The binder covers a surface of a HigA family antidote protein from Bacteroidota, an addiction module component. This surface combines a loop near the target's N-terminus with several helices and a glycine-containing turn. All structures and binding effects described here come from computation, and none is a laboratory measurement.

Target sequence: MTKRLVLHPGLILKEDVLKSNKLTVASAAKLLGVPRIKLLHIVNEKTALTPDLAIRISKVFGGTAAIWLRMQMEYDLQVALANFEEEGVTLKEFEFS

Starting binder, an 85-residue miniprotein: NDDGGFSSEEVEKMIERLRKIQEYTSENLLSLSEEEREKLKSYLERVAEKYKGSKRVQRFVKQTFLAVRIAEKMGLARKLNAENQ

Predicted complex (target, then binder):
Amino acid sequence: MTKRLVLHPGLILKEDVLKSNKLTVASAAKLLGVPRIKLLHIVNEKTALTPDLAIRISKVFGGTAAIWLRMQMEYDLQVALANFEEEGVTLKEFEFS
Amino acid sequence: NDDGGFSSEEVEKMIERLRKIQEYTSENLLSLSEEEREKLKSYLERVAEKYKGSKRVQRFVKQTFLAVRIAEKMGLARKLNAENQ
């Protein structure tokens, strides 16, 4: 398997926001106004970062909601591309007249 | 107060500029060159030093650094993935 860097926004949140500011998941969840378990799943890259959470993160910690969502979109795309490649399906281009 | 001796107008003007940098970074998240990212980081360091007495400006500088750092990581990941094709 080739080395492919696929960045879940949860990793960025964990490493560049929580760890760098010495915040626990519990304390960050309080600041964001969300359940601790919801945030835990995000930072462990188990669930997608939602638009609601992206807004909250941007207001409390920074970036824009769009930046956080674009990270998630890129992660999802790269995972889907890898799965599609593994599936090996051949698709033909539609020929527009 | 939080403006550290700067006028409110000067602080708001700087904050608006930082907001625009965050928006530009978001719109160009995967297309910012390494040179552009380094210029933005250097600019942010100068702003942080000039406005070190303003807590409001410092907050926005940190938010903007986070945006640029995200763009850096995503750009590097995109480049490495393309090279591994």
């Amino acid at each position: 398997m080739t080395k492919r860097l696929v960045l879940h926004p949860g990793l960025i949140l964990k490493e560049d926001v929580l760890k760098s500011n010495k915040l626990t998941v519990a304390s960050a969840a309080k600041l964001l106004g969300v359940p601790r378990i919801k945030l835990l799943h995000i930072v462990n890259e188990k669930t997608a970062l939602t638009p609601d959470l992206a807004i909250r993160i941007s207001k409390v910690f920074g970036g824009t909601a769009a930046i956080w969502l674009r990270m998630q979109m890129e992660y999802d795309l790269q995972v889907a591309l890898a799965n599609f490649e593994e599936e090996g399906v051949t698709l033909k281009e539609f020929e527009f007249s | 107060n939080d403006d550290g001796g700067f006028s409110s107008e000067e602080v708001e003007k700087m904050i608006e500029r930082l907001r625009k940098i965050q928006e530009y970074t978001s719109e160009n998240l995967l297309s910012l060159s390494e040179e552009e990212r380094e210029k933005l980081k250097s600019y942010l360091e100068r702003v942080a030093e000039k406005y070190k007495g303003s807590k409001r400006v410092q907050r926005f500088v940190k938010q903007t650094f986070l945006a640029v750092r995200i763009a850096e990581k995503m750009g590097l990941a995109r480049k490495l993935n393309a090279e591994n094709q």

At the start, the binder's helix 3 makes most of the contacts, running from the target's G62 past I12, D16 and M71 to L5. Helix 1 and the following loop meet the target's I67 and R70. Substitutions always refer to the binder, and each round is made from, and compared with, the best design so far.

## Round 1: Along helix 3

What does L66V/M74E/N81Y do? The modelled interaction gets weaker. Originally, binder L66 rests against target V17, G62 and W68, binder M74 against target M71 and E74, and binder N81 hydrogen-bonds to the target's L5 backbone. The variant cannot be placed reliably, so its contacts are unknown. A glutamate beside the target's E74 may be repelled, though any of the substitutions could be responsible.

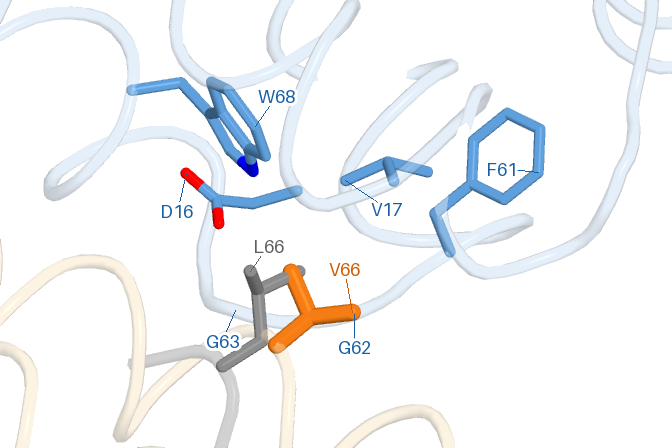
L66V near target V17, G62 and W68, with the old side chain in gray, the new one in orange and target residues in blue. Each close-up shows one of several predicted models, with close polar atoms joined by dashes; the text follows the consensus of the predictions, so the two can differ.

## Round 2: Positions 22 and 69

How does Q22K/R69P fare? It underperforms in silico. Binder Q22, in helix 1, only grazes the target, while R69 forms a salt bridge with target D16. No dependable complex emerges for the variant. Proline removes the charge and lacks the backbone NH that a helix needs, so it may distort helix 3, but its effect is not separated from the lysine's.

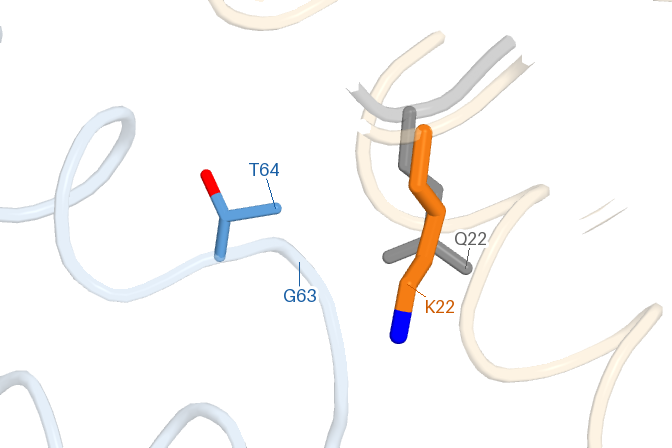
Q22K beside target G63 and T64.

## Round 3: Position 67

What comes of A67M? The modelled interaction is essentially unchanged. In helix 3, the alanine hardly reaches target G63 and I67, whereas methionine lies against both. Binder L66 meanwhile loses target W68. There is evidently room for a larger side chain, but this added nonpolar contact brings no net gain.

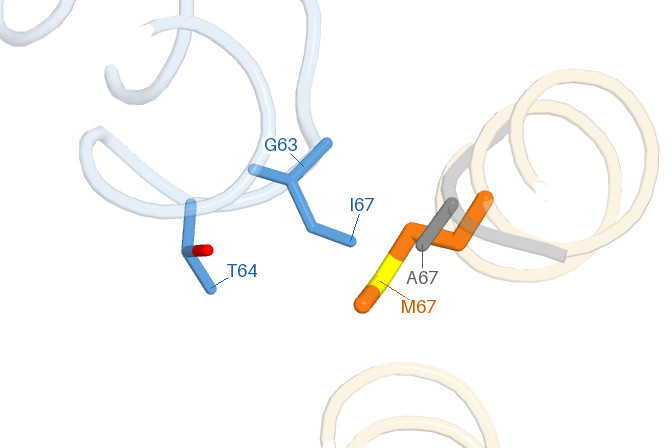
A67M with target G63, T64 and I67.

## Round 4: The loop and helix 3

Does L29F/K55P/A77Q make a difference? It performs about the same in silico. In the loop, phenylalanine keeps the leucine's contact with target R70 but loses target I67. Position 55 has no lasting contact either way. Glutamine at 77 trades alanine's packing against target L5 and L7 for a hydrogen bond to the L7 backbone. Other contacts shift too, and gains and losses may cancel.

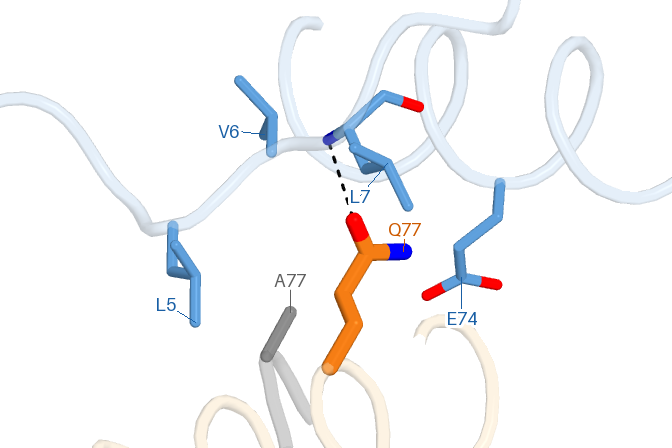
A77Q among target L5, V6, L7 and E74.

## Round 5: Position 26

What happens with S26A? The predicted interaction holds steady. Alanine in helix 1 still sits against target I67, although the serine's backbone hydrogen bond to target R70 is no longer seen. The serine hydroxyl appears dispensable here.

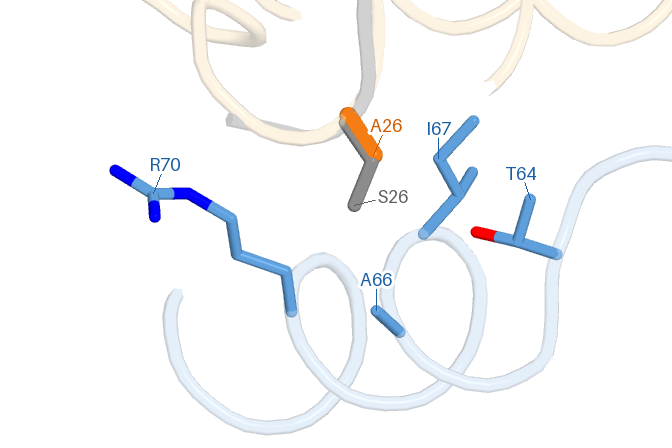
S26A near target T64, I67 and R70.

## Round 6: Across two helices

And S26M/A67K/R69E? The modelled interaction weakens. The small binder residues at 26 and 67 originally lie near target I67, and R69 pairs with target D16. The variant has no trustworthy placement. Glutamate could repel D16, and the longer side chains could crowd the surface around I67, but neither explanation is tested alone.

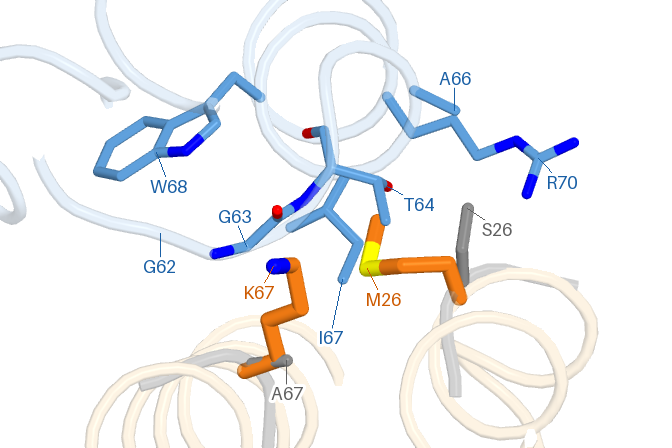
S26M and A67K, laid onto the earlier design's pose, near target G63, T64, I67 and R70.

## Round 7: Neighbours in helix 1

What is the effect of S26A/E27D? In silico, the pair is level with the best design so far. This time A26 keeps both the contact with target I67 and the backbone hydrogen bond to target R70, which needs no hydroxyl. Aspartate at 27 forms a salt bridge with R70, which the glutamate only skimmed, while binder L66 loses target W68. A new charge pair need not mean a better design.

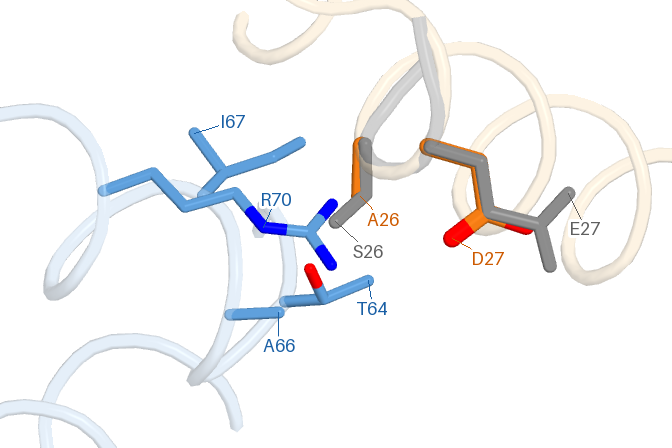
S26A and E27D near target I67 and R70.

## Round 8: Positions 69 and 85

How does R69I/Q85M compare? The modelled interaction hardly moves. Isoleucine gives up the salt bridge to target D16, and the terminal residue loses its faint contact with target R4. Binder I70 also loses target I12. That salt bridge therefore looks expendable, which suggests that losing it is not enough to explain rounds 2 and 6.

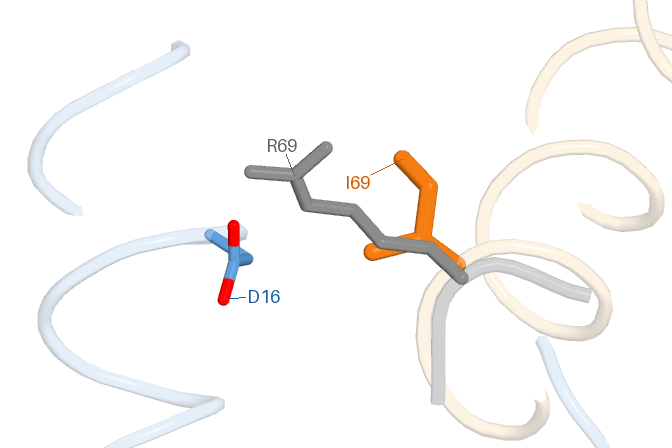
R69I beside target D16.

## Round 9: Positions 74 and 80

What does M74I/L80D bring? It underperforms in silico. Beforehand, binder M74 lies against target M71 and E74, and binder L80 brushes target L5. The variant's position is too uncertain to give contacts. Aspartate is poorly suited to both a helix and a neighbouring leucine, so it may be the cause, but this round cannot separate it from the isoleucine.

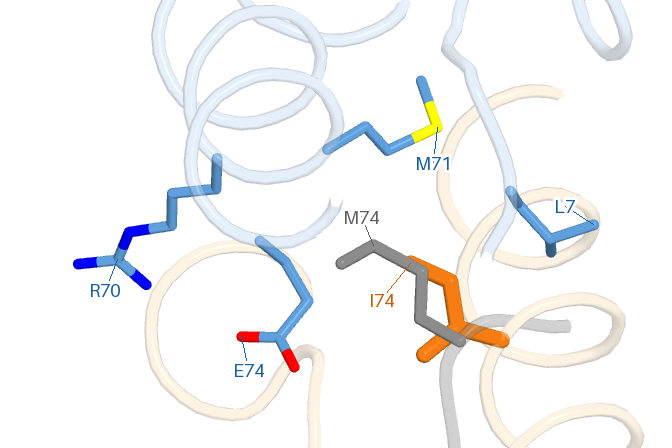
M74I among target L7, R70, M71 and E74.

## Round 10: Positions 74 and 77

What about M74R/A77S? The modelled interaction gets much weaker. Binder M74 and A77 originally cover a largely nonpolar patch that includes target M71, L5 and L7, and the variant finds no convincing fit. Although arginine could in principle pair with target E74, burying its charge beside a new hydroxyl may be costly. The blame cannot be divided between them.

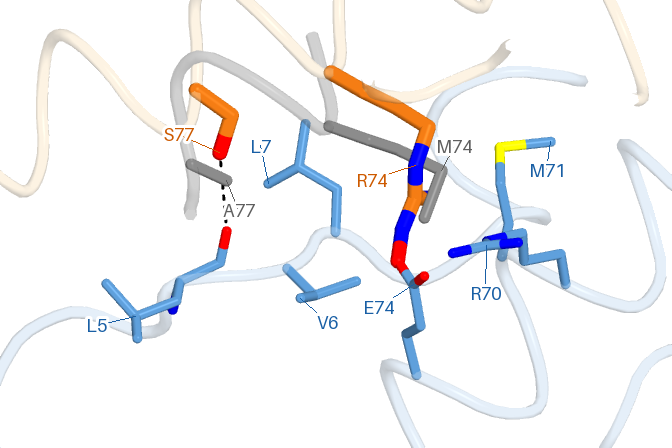
M74R and A77S near target L5, L7, M71 and E74.

## Round 11: Position 30

Does L30I change the prediction? Not appreciably. Isoleucine in the loop settles against target E74, which leucine scarcely reached, while binder L66 loses target W68. These similarly sized nonpolar residues seem interchangeable here.

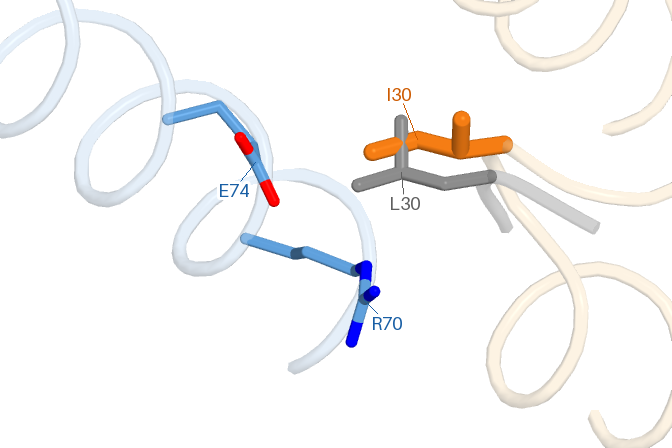
L30I near target R70 and E74.

## Round 12: Position 73

What follows from K73A? It performs much as before in silico. The lysine in helix 3 lies along target I12 and forms a salt bridge with target D16, whereas alanine makes only slight contact with target L7 and I12. Binder I70 loses I12, and binder L80 gains target L5. This salt bridge also seems optional, perhaps because R69 remains available to D16.

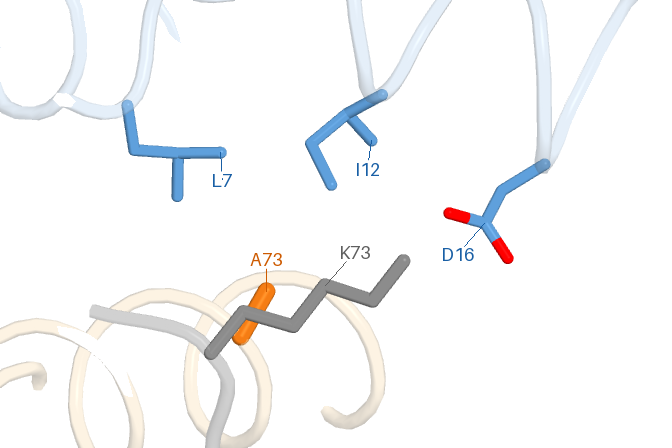
K73A with target L7, I12 and D16.

## Round 13: Position 67 again

How does A67H do? The modelled interaction gets stronger, and this becomes the best design so far. Histidine fills the space against target G63 and I67 that alanine left open, and it hydrogen-bonds to both the backbone and side chain of target T64. Nearby, binder Q63 gains a hydrogen bond to the target's F61 backbone, and binder L66 shifts from target V17 and W68 to D16.

Methionine reached G63 and I67 without a gain, so the ring's hydrogen bonds probably make the difference. Polar groups in a turn often have bonding capacity to spare.

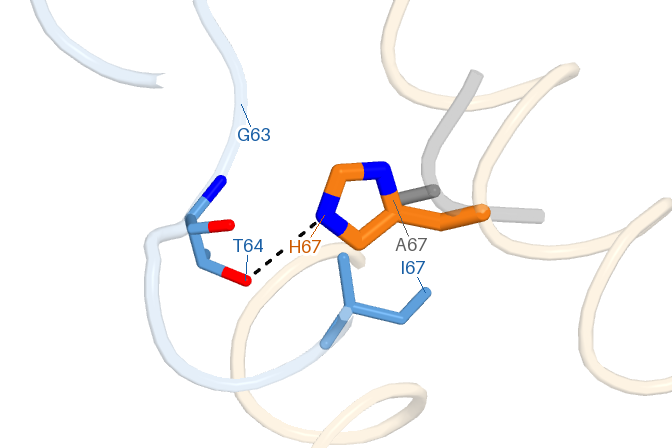
A67H with target G63, T64 and I67.

## Round 14: Positions 69 and 73

With H67 in place, what does R69K/K73R do? The modelled interaction stays about the same, so the swap is not kept. Lysine at 69 retains the salt bridge to target D16. Arginine at 73 gives up the lysine's salt bridge to D16 and lies against target L7 and I12 instead. Binder R78 pairs with target E74 and binder L80 meets target L5, without net benefit.

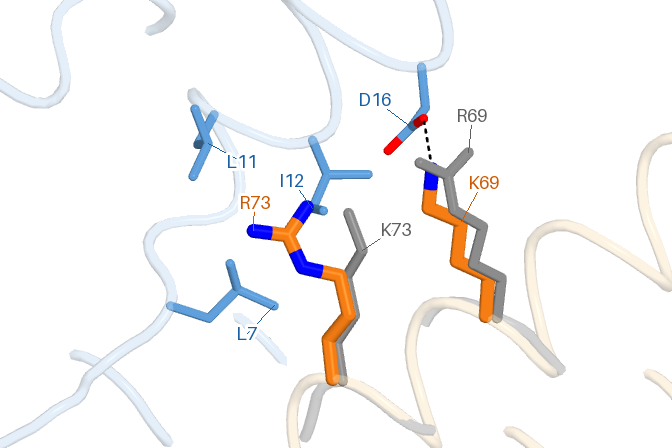
R69K and K73R near target L7, I12 and D16.

## Round 15: Positions 63 and 74

How does Q63A/M74I turn out? It outperforms the H67 design in silico, and both substitutions are carried forward. Alanine at 63 keeps contact with target G62 but loses the glutamine's other contacts, including the hydrogen bond to the target's F61 backbone. Isoleucine at 74 only grazes target L7 and M71, where methionine lay firmly against M71 and E74. Elsewhere, binder L29 gains target M71, and binder R78 pairs with target E74.

The contacts do not readily explain the gain, and neither substitution can claim it alone. The return of M74I does point toward L80D as the problem in round 9, although the surrounding design now differs.

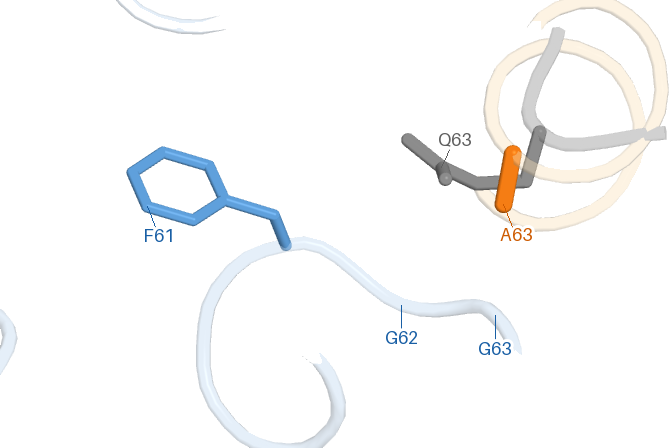
Q63A beside target F61, G62 and G63.

## Round 16: The far end of helix 3

What results from E72D/A77V/N84L? The modelled interaction strengthens, and all three substitutions are kept. Position 72 makes no lasting target contact before or after. Valine at 77 presses against target L5, where alanine touched both L5 and L7. Leucine at 84 also reaches L5, replacing an asparagine that only brushed target K3. Binder L80 and N81 close in on L5, and binder I74 takes up target L7. A nonpolar cluster around L5 plausibly explains the gain, though no substitution is isolated.

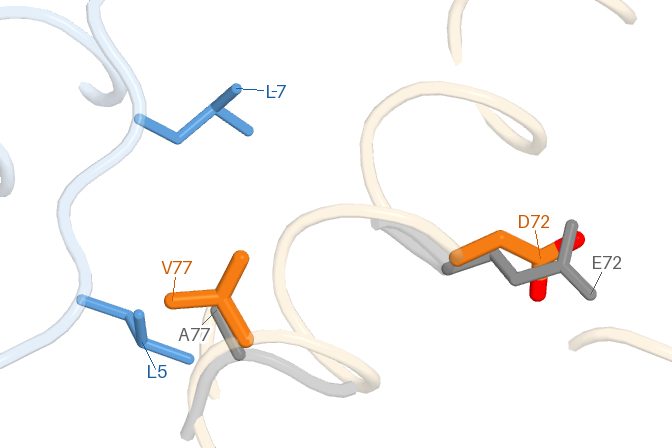
A77V and E72D, with target L5 and L7.

## What the target favors

The best design overall carries Q63A/A67H/E72D/M74I/A77V/N84L. It far outperforms the starting binder in silico, and its interface is predicted with confidence.

Final sequence: NDDGGFSSEEVEKMIERLRKIQEYTSENLLSLSEEEREKLKSYLERVAEKYKGSKRVQRFVKATFLHVRIADKIGLVRKLNAELQ

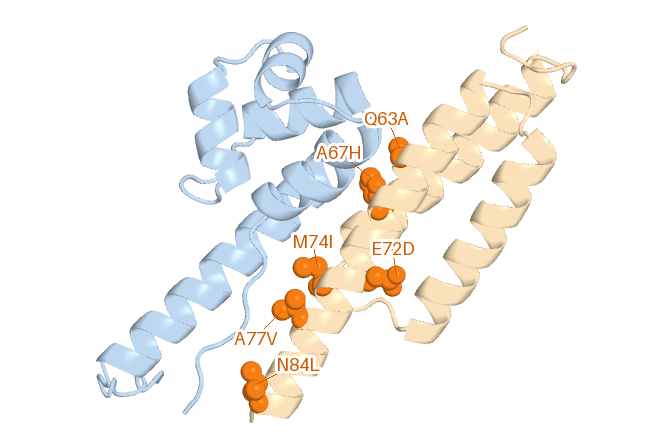
The whole final complex, with the target in pale blue, the binder in pale orange and side chains that differ from the start as orange spheres.

The predictions favor an intact helix 3 with a mostly nonpolar face. Binder I70 covers target I12, I67 and M71, and binder I74 meets target L7. Binder V77, L80 and L84 surround target L5, whose backbone hydrogen-bonds to binder N81. The best-supported single choice is histidine at 67, which combines packing with hydrogen bonds to target T64. Alanine suffices at 63, opposite target G62.

Beside that helix, the models accept a small residue at binder 26 and nonpolar ones at 29 and 30, facing target I67, R70 and E74. Binder R69 and K73 pair with target D16, and binder R78 with target E74, although either D16 bridge can be lost without a clear predicted cost.

The predictions argue against proline in the contacting stretch of helix 3, a charge at binder 74, and acidic residues at 69 or 80. Each of these appears only alongside other substitutions, so these cautions remain inferences.